The target is an OST-HTH/LOTUS domain-containing protein from Dysgonomonas.

Target sequence: MGSGDTHETILQKESHIFDEAFDFFEKECVTFSELGFVLKKIYPQYKPRRYGCKTLGAIYEKLDKYEIIQPEKKGASYFVRKK

Starting antibody Fv, numbered sequentially along each chain: VH: DVQLQESGPSLVKPSQTLSLTCSVTGDSVAKGNWSWIRKFPGNRLEYMGYVFYKGLIDYNPSLKSRISITRDTSKNQYYLDLNSVTTEDTATYYCANFELDYWGQGTLVTVSA VL: DIVLTQSPATLSVTPGNSVSLSCRASQSVWVALHWYQQKSHESPRLLIKYASNLMSGIPSRFRGRGRGTRFRLSINSVETEDFGMYFCQQSEDAPFTFGGGTKLEIK

Here is the predicted structure of the unmutated complex.
Amino acid sequence: MGSGDTHETILQKESHIFDEAFDFFEKECVTFSELGFVLKKIYPQYKPRRYGCKTLGAIYEKLDKYEIIQPEKKGASYFVRKK
Amino acid sequence: DVQLQESGPSLVKPSQTLSLTCSVTGDSVAKGNWSWIRKFPGNRLEYMGYVFYKGLIDYNPSLKSRISITRDTSKNQYYLDLNSVTTEDTATYYCANFELDYWGQGTLVTVSA
Amino acid sequence: DIVLTQSPATLSVTPGNSVSLSCRASQSVWVALHWYQQKSHESPRLLIKYASNLMSGIPSRFRGRGRGTRFRLSINSVETEDFGMYFCQQSEDAPFTFGGGTKLEIK
């Protein structure tokens, strides 16, 4: 944790990197594997723990503009989309 | 509905470049995310690298100096080049989509003098 | 890199009996853990996506569960076509990695 910063403060300051990862694909629904891969390619030092999270899913749950869509049928993935 | 098929040599000499082609039908190489994977003798699987939408590329760090993945969207194909091979590169090579829903049949490549 | 440890390495079973295969991750992968079957001379076949989501065409005797670091694949009443290798794979953190596999063989 940085001097004077909380995990929430750091996430707000850096939330644009998660927007950039999502927007890369130019589609409504993006899988976590797609997001995680592009995010790490753009920002190689990215770690969920910087934001007080253990996983990428936990990060997107904290970002108000996104929602997580659970699989509704056989073979479907978890998706992220904008609210 | 999506099908992938590897093609290329089955035998490569040490120090040469291993070159493989993946031909994709039922989906667009240009719009998808694609991978190369290999399986060593002894059943160890390894991601080699990826080519993503808009041509974004990334490689397994263990291969970074030797690997190249490219695509030709007009032919709906993507490619693997692995330089300076040794006998340790003997493996079955697979192309697959990034999510690993669809796999090619695999091609055994033997590296031998 | 996230290490996936599969156990046991080999599992011998009489057809009709049930088995459970283990995959442990070195750090949390949430539910981003997938199971593959590979028979001799075939490509890997995705059985289960995201810990528990069974793929279309996969028999219901296969069931996955888990979250975080501990995952299991169960096969109720093993049939002869089930023998082969089983791999887990994580897609939470790149580079994505595979477990070392469990060989399911006839007892």

All structures and binding outcomes described here come from computational prediction, and none has been measured.

The first step is light-chain V29I, in CDR-L1, where Val29 makes no lasting contact with the target. In the V29I variant, predicted recognition of the target is about equal to that of the starting antibody, which remains the working design. Ile29 finds no steady partner either, so the extra carbon probably changes little at the interface.

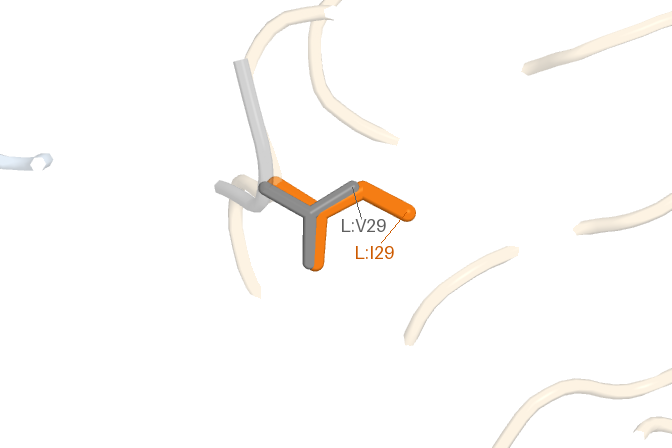
Light-chain V29I, with the old side chain in gray and the new one in orange; target residues, blue in close-ups, are too distant to appear here. These views use one predicted model apiece and draw its polar contacts as dashes; the text follows the consensus of the predictions, so the two can differ.

The next step is light-chain V29I+A32Q+M55E+A94D. Val29 and Ala32 have no steady target contacts, Met55 rests against target Gly75, and Ala94 touches target Phe37 while its backbone hydrogen-bonds to target Lys40. Taken as a whole, this variant is predicted to bind more tightly, and all four mutations enter the working design.

The new contacts are modest: Ile29 grazes target Thr55, Gln32 brushes target Phe32 and Ser33, and Glu55 just reaches target Lys74 and Gly75. Asp94 keeps the Phe37 contact but loses the hydrogen bond. Elsewhere, light-chain Ser28 meets target Lys54 and heavy-chain Leu56 meets target Phe37, while a few other contacts lapse. The two added acids may suit the nearby target lysines, but no single mutation can be credited.

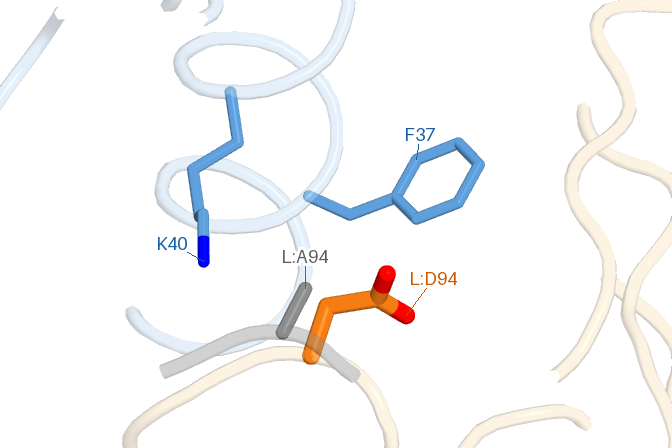
Light-chain A94D with target Phe37 and Lys40.

Heavy-chain D58W+F98T is then combined with light-chain N53D. Asp58 touches target Phe37 and forms a salt bridge with target Lys41, and Phe98 lies against target Ser33 and Phe37. Asn53 contacts target Pro71 and hydrogen-bonds to the target backbone at Lys73 and Ala76. When it comes to this combination, predicted binding gets much worse, and the working design stands.

The variant has no reliable placement on the target, so its contacts cannot be read. Plausibly, aspartate cannot replace asparagine as a hydrogen-bond donor, tryptophan sacrifices a charge pair, and threonine covers too little of the target helix.

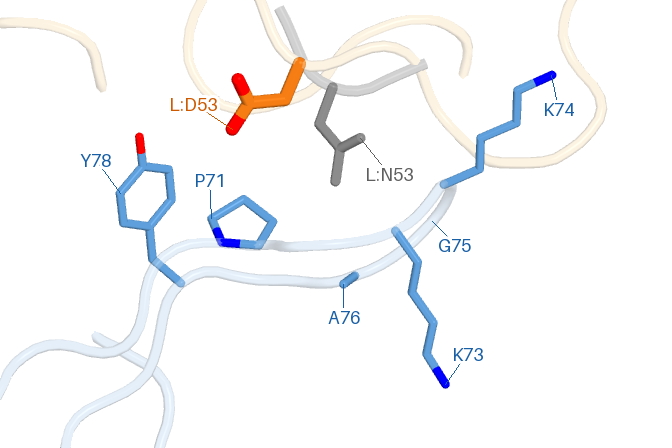
Light-chain N53D, overlaid on the earlier design's pose, with target Pro71, Lys73, Lys74, Gly75, Ala76 and Tyr78.

Next comes heavy-chain Y53G+I57L+F98R. Tyr53 leans on target Phe25 and hydrogen-bonds to target Glu26, the Ile57 backbone bonds to target Lys41, and Phe98 covers target Ser33 and Phe37. In this variant, modelled recognition is far poorer than in the working design, and the mutations are dropped. No convincing bound arrangement emerges. The loss of two aromatic rings that face target phenylalanines is a likely cause, although the step does not separate the three changes.

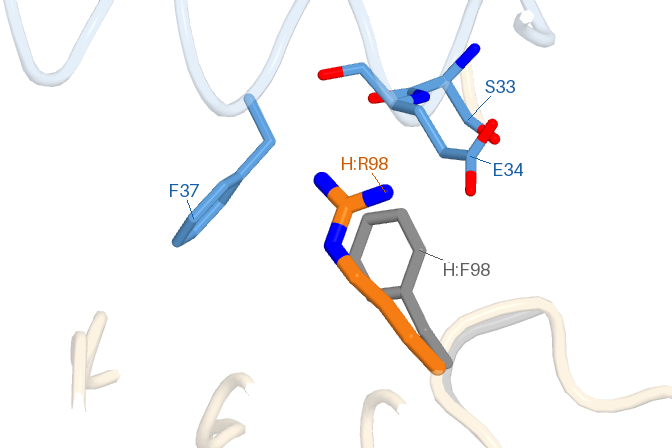
Heavy-chain F98R, overlaid on the earlier design's pose, with target Ser33, Glu34 and Phe37.

Light-chain E55H replaces the CDR-L2 glutamate that skims target Lys74 and Gly75. Taken alone, E55H is expected to bind far less tightly than the working design, so Glu55 stays. His55 still brushes Gly75, but the light-chain framework residue Lys49 loses its contacts with target Gly75 and Ser77. The glutamate's negative charge may help hold this lysine-rich region together, which would make it more important than its faint contacts suggest.

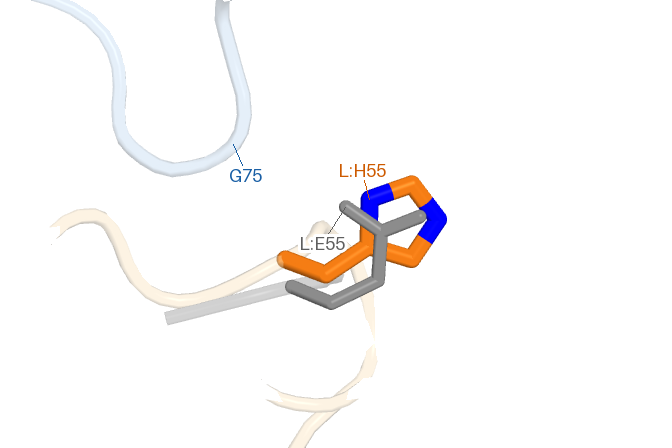
Light-chain E55H with target Gly75.

Light-chain S28Q changes a CDR-L1 serine that sits against target Lys54. With S28Q, computed binding gets much worse, and the serine is retained. The modelled complex is too uncertain to show what Gln28 touches. A longer side chain may crowd this spot, but the one known contact does not explain so large an effect.

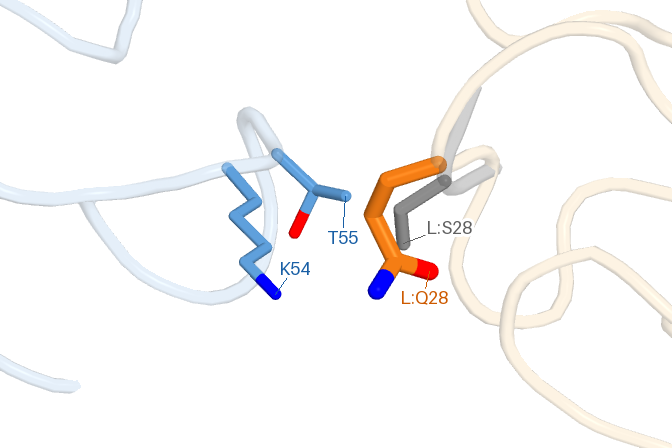
Light-chain S28Q, overlaid on the earlier design's pose, with target Lys54 and Thr55.

The following step joins heavy-chain N33I+F52L to light-chain W30Q+V31A. Asn33 hydrogen-bonds to target Glu34, and Phe52 nestles against target Phe25 and Phe37. Trp30 spans target Phe32, Thr55 and Tyr78, and Val31 also touches that tyrosine. In this variant, predicted recognition is far poorer than in the working design, which is kept. The antibody has no dependable docked position. Shrinking the side chains that cover two aromatic patches probably removes too much hydrophobic packing, though the share of each mutation is unknown.

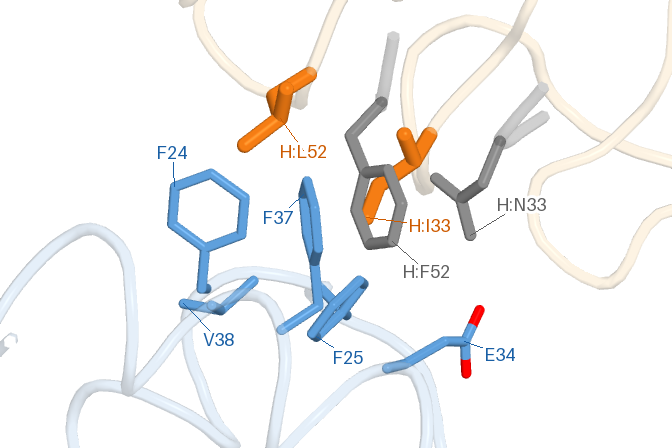
Heavy-chain N33I+F52L with target Phe24, Phe25, Glu34, Phe37 and Val38.

Light-chain D93T alters a CDR-L3 aspartate that forms a salt bridge with target Lys40. On its own, D93T is predicted to bind about as tightly as the working design, and it is not adopted. Thr93 makes no steady contact, but neighboring light-chain Asp94 takes over the salt bridge and adds a backbone hydrogen bond to the same lysine. Either acid appears able to serve it.

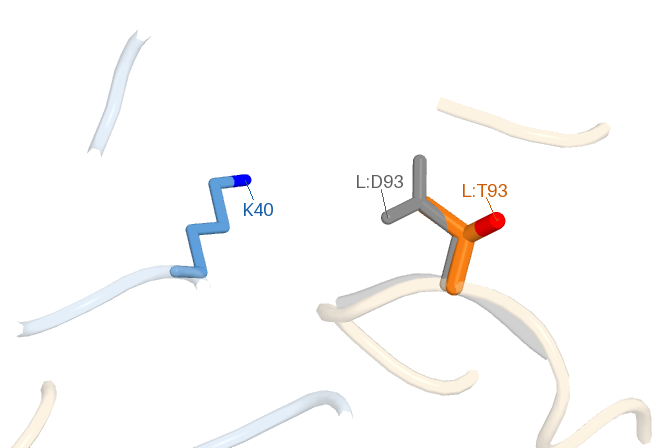
Light-chain D93T with target Lys40.

Light-chain V31P changes the CDR-L1 valine lying against target Tyr78. When it comes to V31P, predicted binding gets better, and proline joins the working design. Pro31 touches both target Phe32 and Tyr78, while light-chain Gln32 settles against Phe32 and hydrogen-bonds to the backbone of target Ser33. In exchange, light-chain Trp30 leaves Phe32, heavy-chain Asn33 loses its bond to target Glu34, and heavy-chain Tyr53 shifts its bond from target Glu26 to the Phe25 backbone. Proline restricts the backbone and stacks well against aromatic rings, so it may hold the loop in a shape that fits this patch.

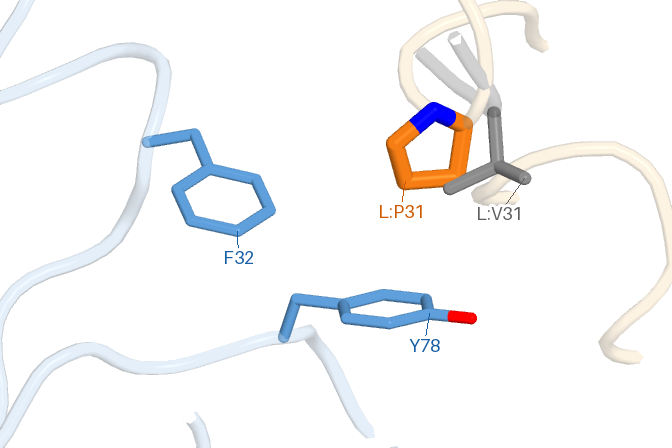
Light-chain V31P with target Phe32 and Tyr78.

Heavy-chain F52Y+I57L is next paired with light-chain D93N+F96H. Phe52 contacts target Phe25 and Phe37, the Ile57 backbone bonds to target Lys41, Asp93 pairs with target Lys40, and Phe96 rests on target Ser33. In this variant, computed recognition is far poorer, and the working design is unchanged. Without a trustworthy model of the complex, the cause is uncertain. One possibility is that the new hydroxyl and imidazole bring polar groups into places better suited to plain phenyl rings.

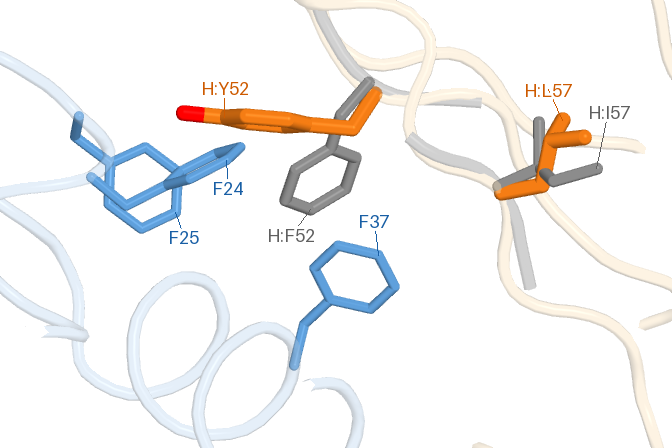
Heavy-chain F52Y+I57L, overlaid on the earlier design's pose, with target Phe24, Phe25 and Phe37.

Light-chain I29V+P31I+Q32N lies wholly within CDR-L1. Ile29 grazes target Thr55, Pro31 meets target Phe32 and Tyr78, and Gln32 engages target Phe32 and the Ser33 backbone. Taken together, these mutations are expected to make binding far weaker than in the working design, and none is kept. Ile31 reaches only Tyr78, while Val29 and Asn32 have no steady contacts. Asparagine, one carbon shorter than glutamine, may fall short of the target, and the loop may also miss proline's constraint.

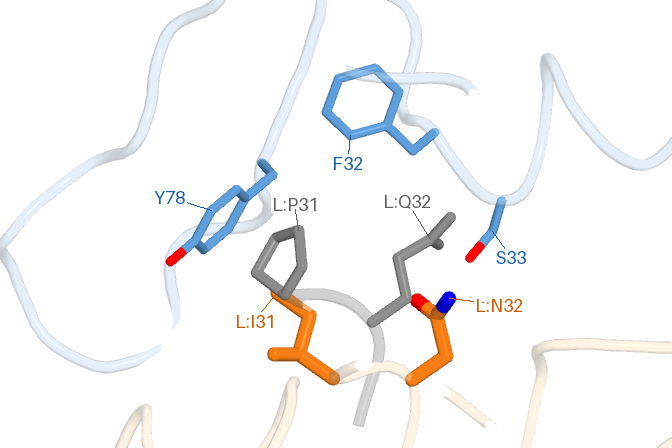
Light-chain P31I+Q32N with target Phe32, Ser33 and Tyr78.

Another step combines heavy-chain V29I+G32N with light-chain Y50V. The two CDR-H1 residues have no steady target contact, whereas Tyr50, in CDR-L2, lies against target Ser77 and Tyr78. With this set, modelled binding gets better, and all three mutations pass into the working design.

Val50 keeps both contacts, and the new heavy-chain residues still make none. Heavy-chain Asn33 regains its bond to target Glu34. In the light chain, Gln32 now bonds to the side chain of target Ser33, Asn53 touches target Lys74, and Lys49 gives up its hydrogen bonds to target Gly75 and Ser77. The smaller valine may let the surfaces fit more closely, but an indirect effect through CDR-H1 is also possible.

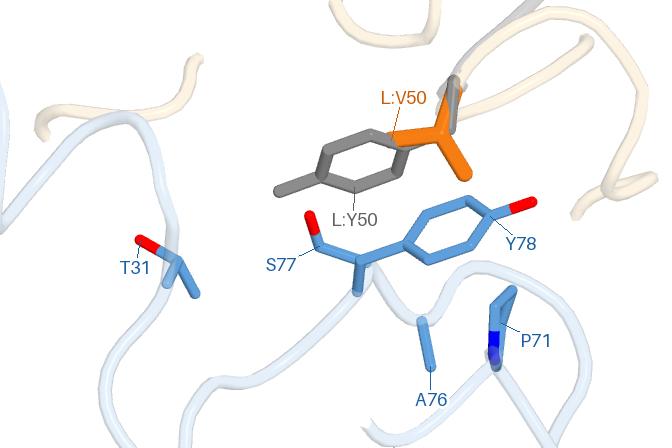
Light-chain Y50V with target Thr31, Pro71, Ala76, Ser77 and Tyr78.

Light-chain V50I then adds one carbon to the valine facing target Ser77 and Tyr78. In the V50I variant, predicted recognition is poorer than in the working design, so valine remains. Ile50 touches the same residues, but light-chain Trp30 loses target Tyr78, light-chain Pro31 loses target Phe32, and heavy-chain Tyr53 loses a bond to the backbone of target Phe24. The added bulk seems to nudge other residues off their partners.

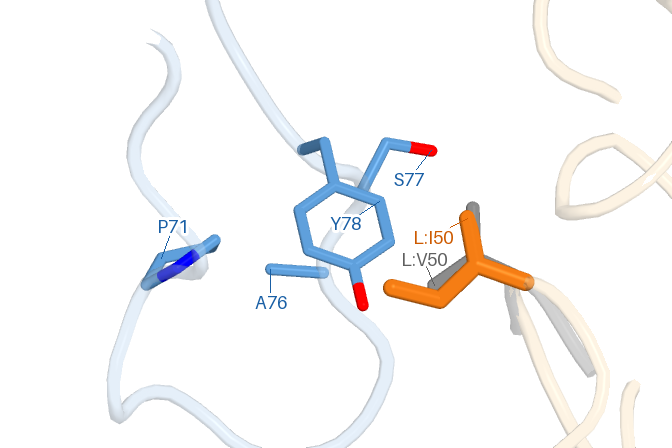
Light-chain V50I with target Pro71, Ala76, Ser77 and Tyr78.

Heavy-chain D58M+F98H comes with light-chain F96N. At this point Asp58 touches target Phe37, Phe98 covers target Ser33 and Glu34, and Phe96 only skims Ser33. Taken as a whole, the variant is predicted to bind far less tightly than the working design and is set aside. Its position on the target is unresolved. Replacing two central phenylalanines with smaller polar residues may undermine packing against the target helix, though the lost acid could also matter.

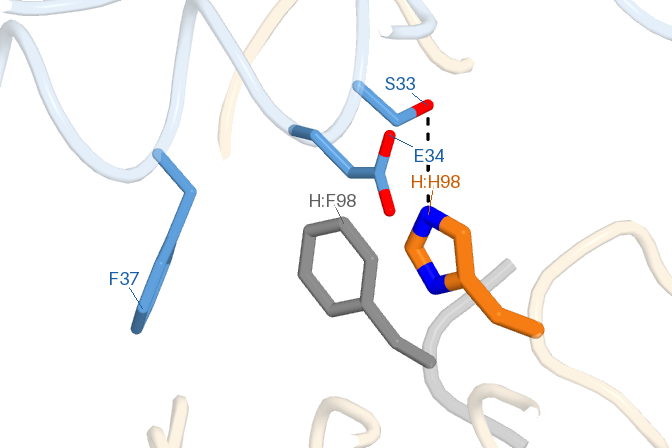
Heavy-chain F98H with target Ser33, Glu34 and Phe37.

Heavy-chain I57T changes the CDR-H2 residue whose backbone hydrogen-bonds to target Lys41. When it comes to I57T, predicted binding stays about where it was, and the working design keeps isoleucine. Thr57 makes the same bond, probably because a backbone interaction depends little on this side chain.

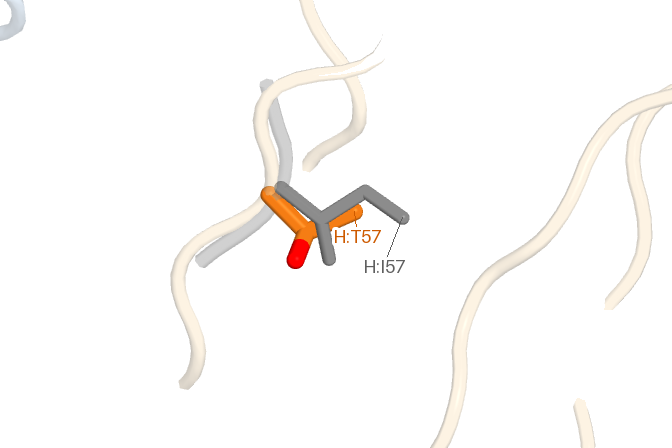
Heavy-chain I57T, with no target residue near enough to be drawn.

The best design overall carries heavy-chain V29I+G32N and light-chain V29I+V31P+A32Q+Y50V+M55E+A94D. It is predicted to bind far better than the starting antibody, and its interface is modelled with confidence.

Final sequence: VH: DVQLQESGPSLVKPSQTLSLTCSVTGDSIAKNNWSWIRKFPGNRLEYMGYVFYKGLIDYNPSLKSRISITRDTSKNQYYLDLNSVTTEDTATYYCANFELDYWGQGTLVTVSA VL: DIVLTQSPATLSVTPGNSVSLSCRASQSIWPQLHWYQQKSHESPRLLIKVASNLESGIPSRFRGRGRGTRFRLSINSVETEDFGMYFCQQSEDDPFTFGGGTKLEIK

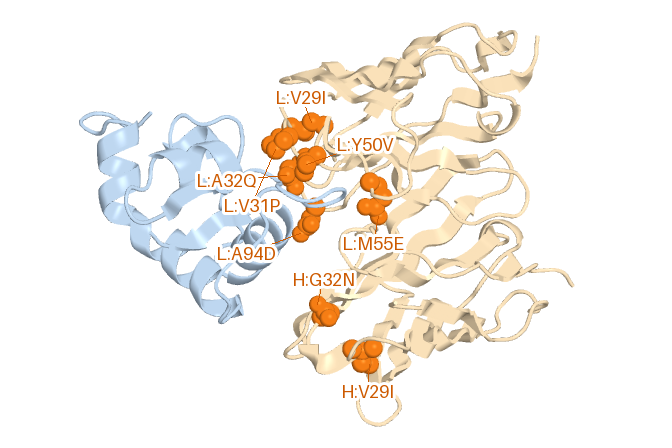
The whole final complex, with the target in pale blue, the antibody in pale orange and the side chains that differ from the start as orange spheres.

The predictions favor a binder that covers the target's exposed aromatic residues with well-fitted, largely nonpolar side chains. Heavy-chain Tyr50, Phe52, Tyr53 and Leu56 cover the patch formed by target Phe24, Phe25 and Phe37, while heavy-chain Phe98 lies over target Ser33 and Glu34. Around target Phe32, Ser33 and Tyr78, the favored light chain offers an aromatic Trp30, a rigid Pro31, a Gln32 long enough to hydrogen-bond, and a compact Val50.

Around these patches, the predictions favor polar partners: a light-chain acid at 93 or 94 for target Lys40, light-chain Asn53 and Glu55 along the target loop from Lys73 to Ala76, and heavy-chain Asn33 and Lys54 for target Glu34 and Glu26, respectively. Heavy-chain position 57 works through its backbone and accepts isoleucine or threonine. The models argue against glutamine at light-chain 28, isoleucine at light-chain 50 and histidine at light-chain 55. They also disfavor every variant that replaces heavy-chain Phe52, Tyr53 or Phe98, or light-chain Trp30 or Phe96, although those rings are changed only alongside other mutations.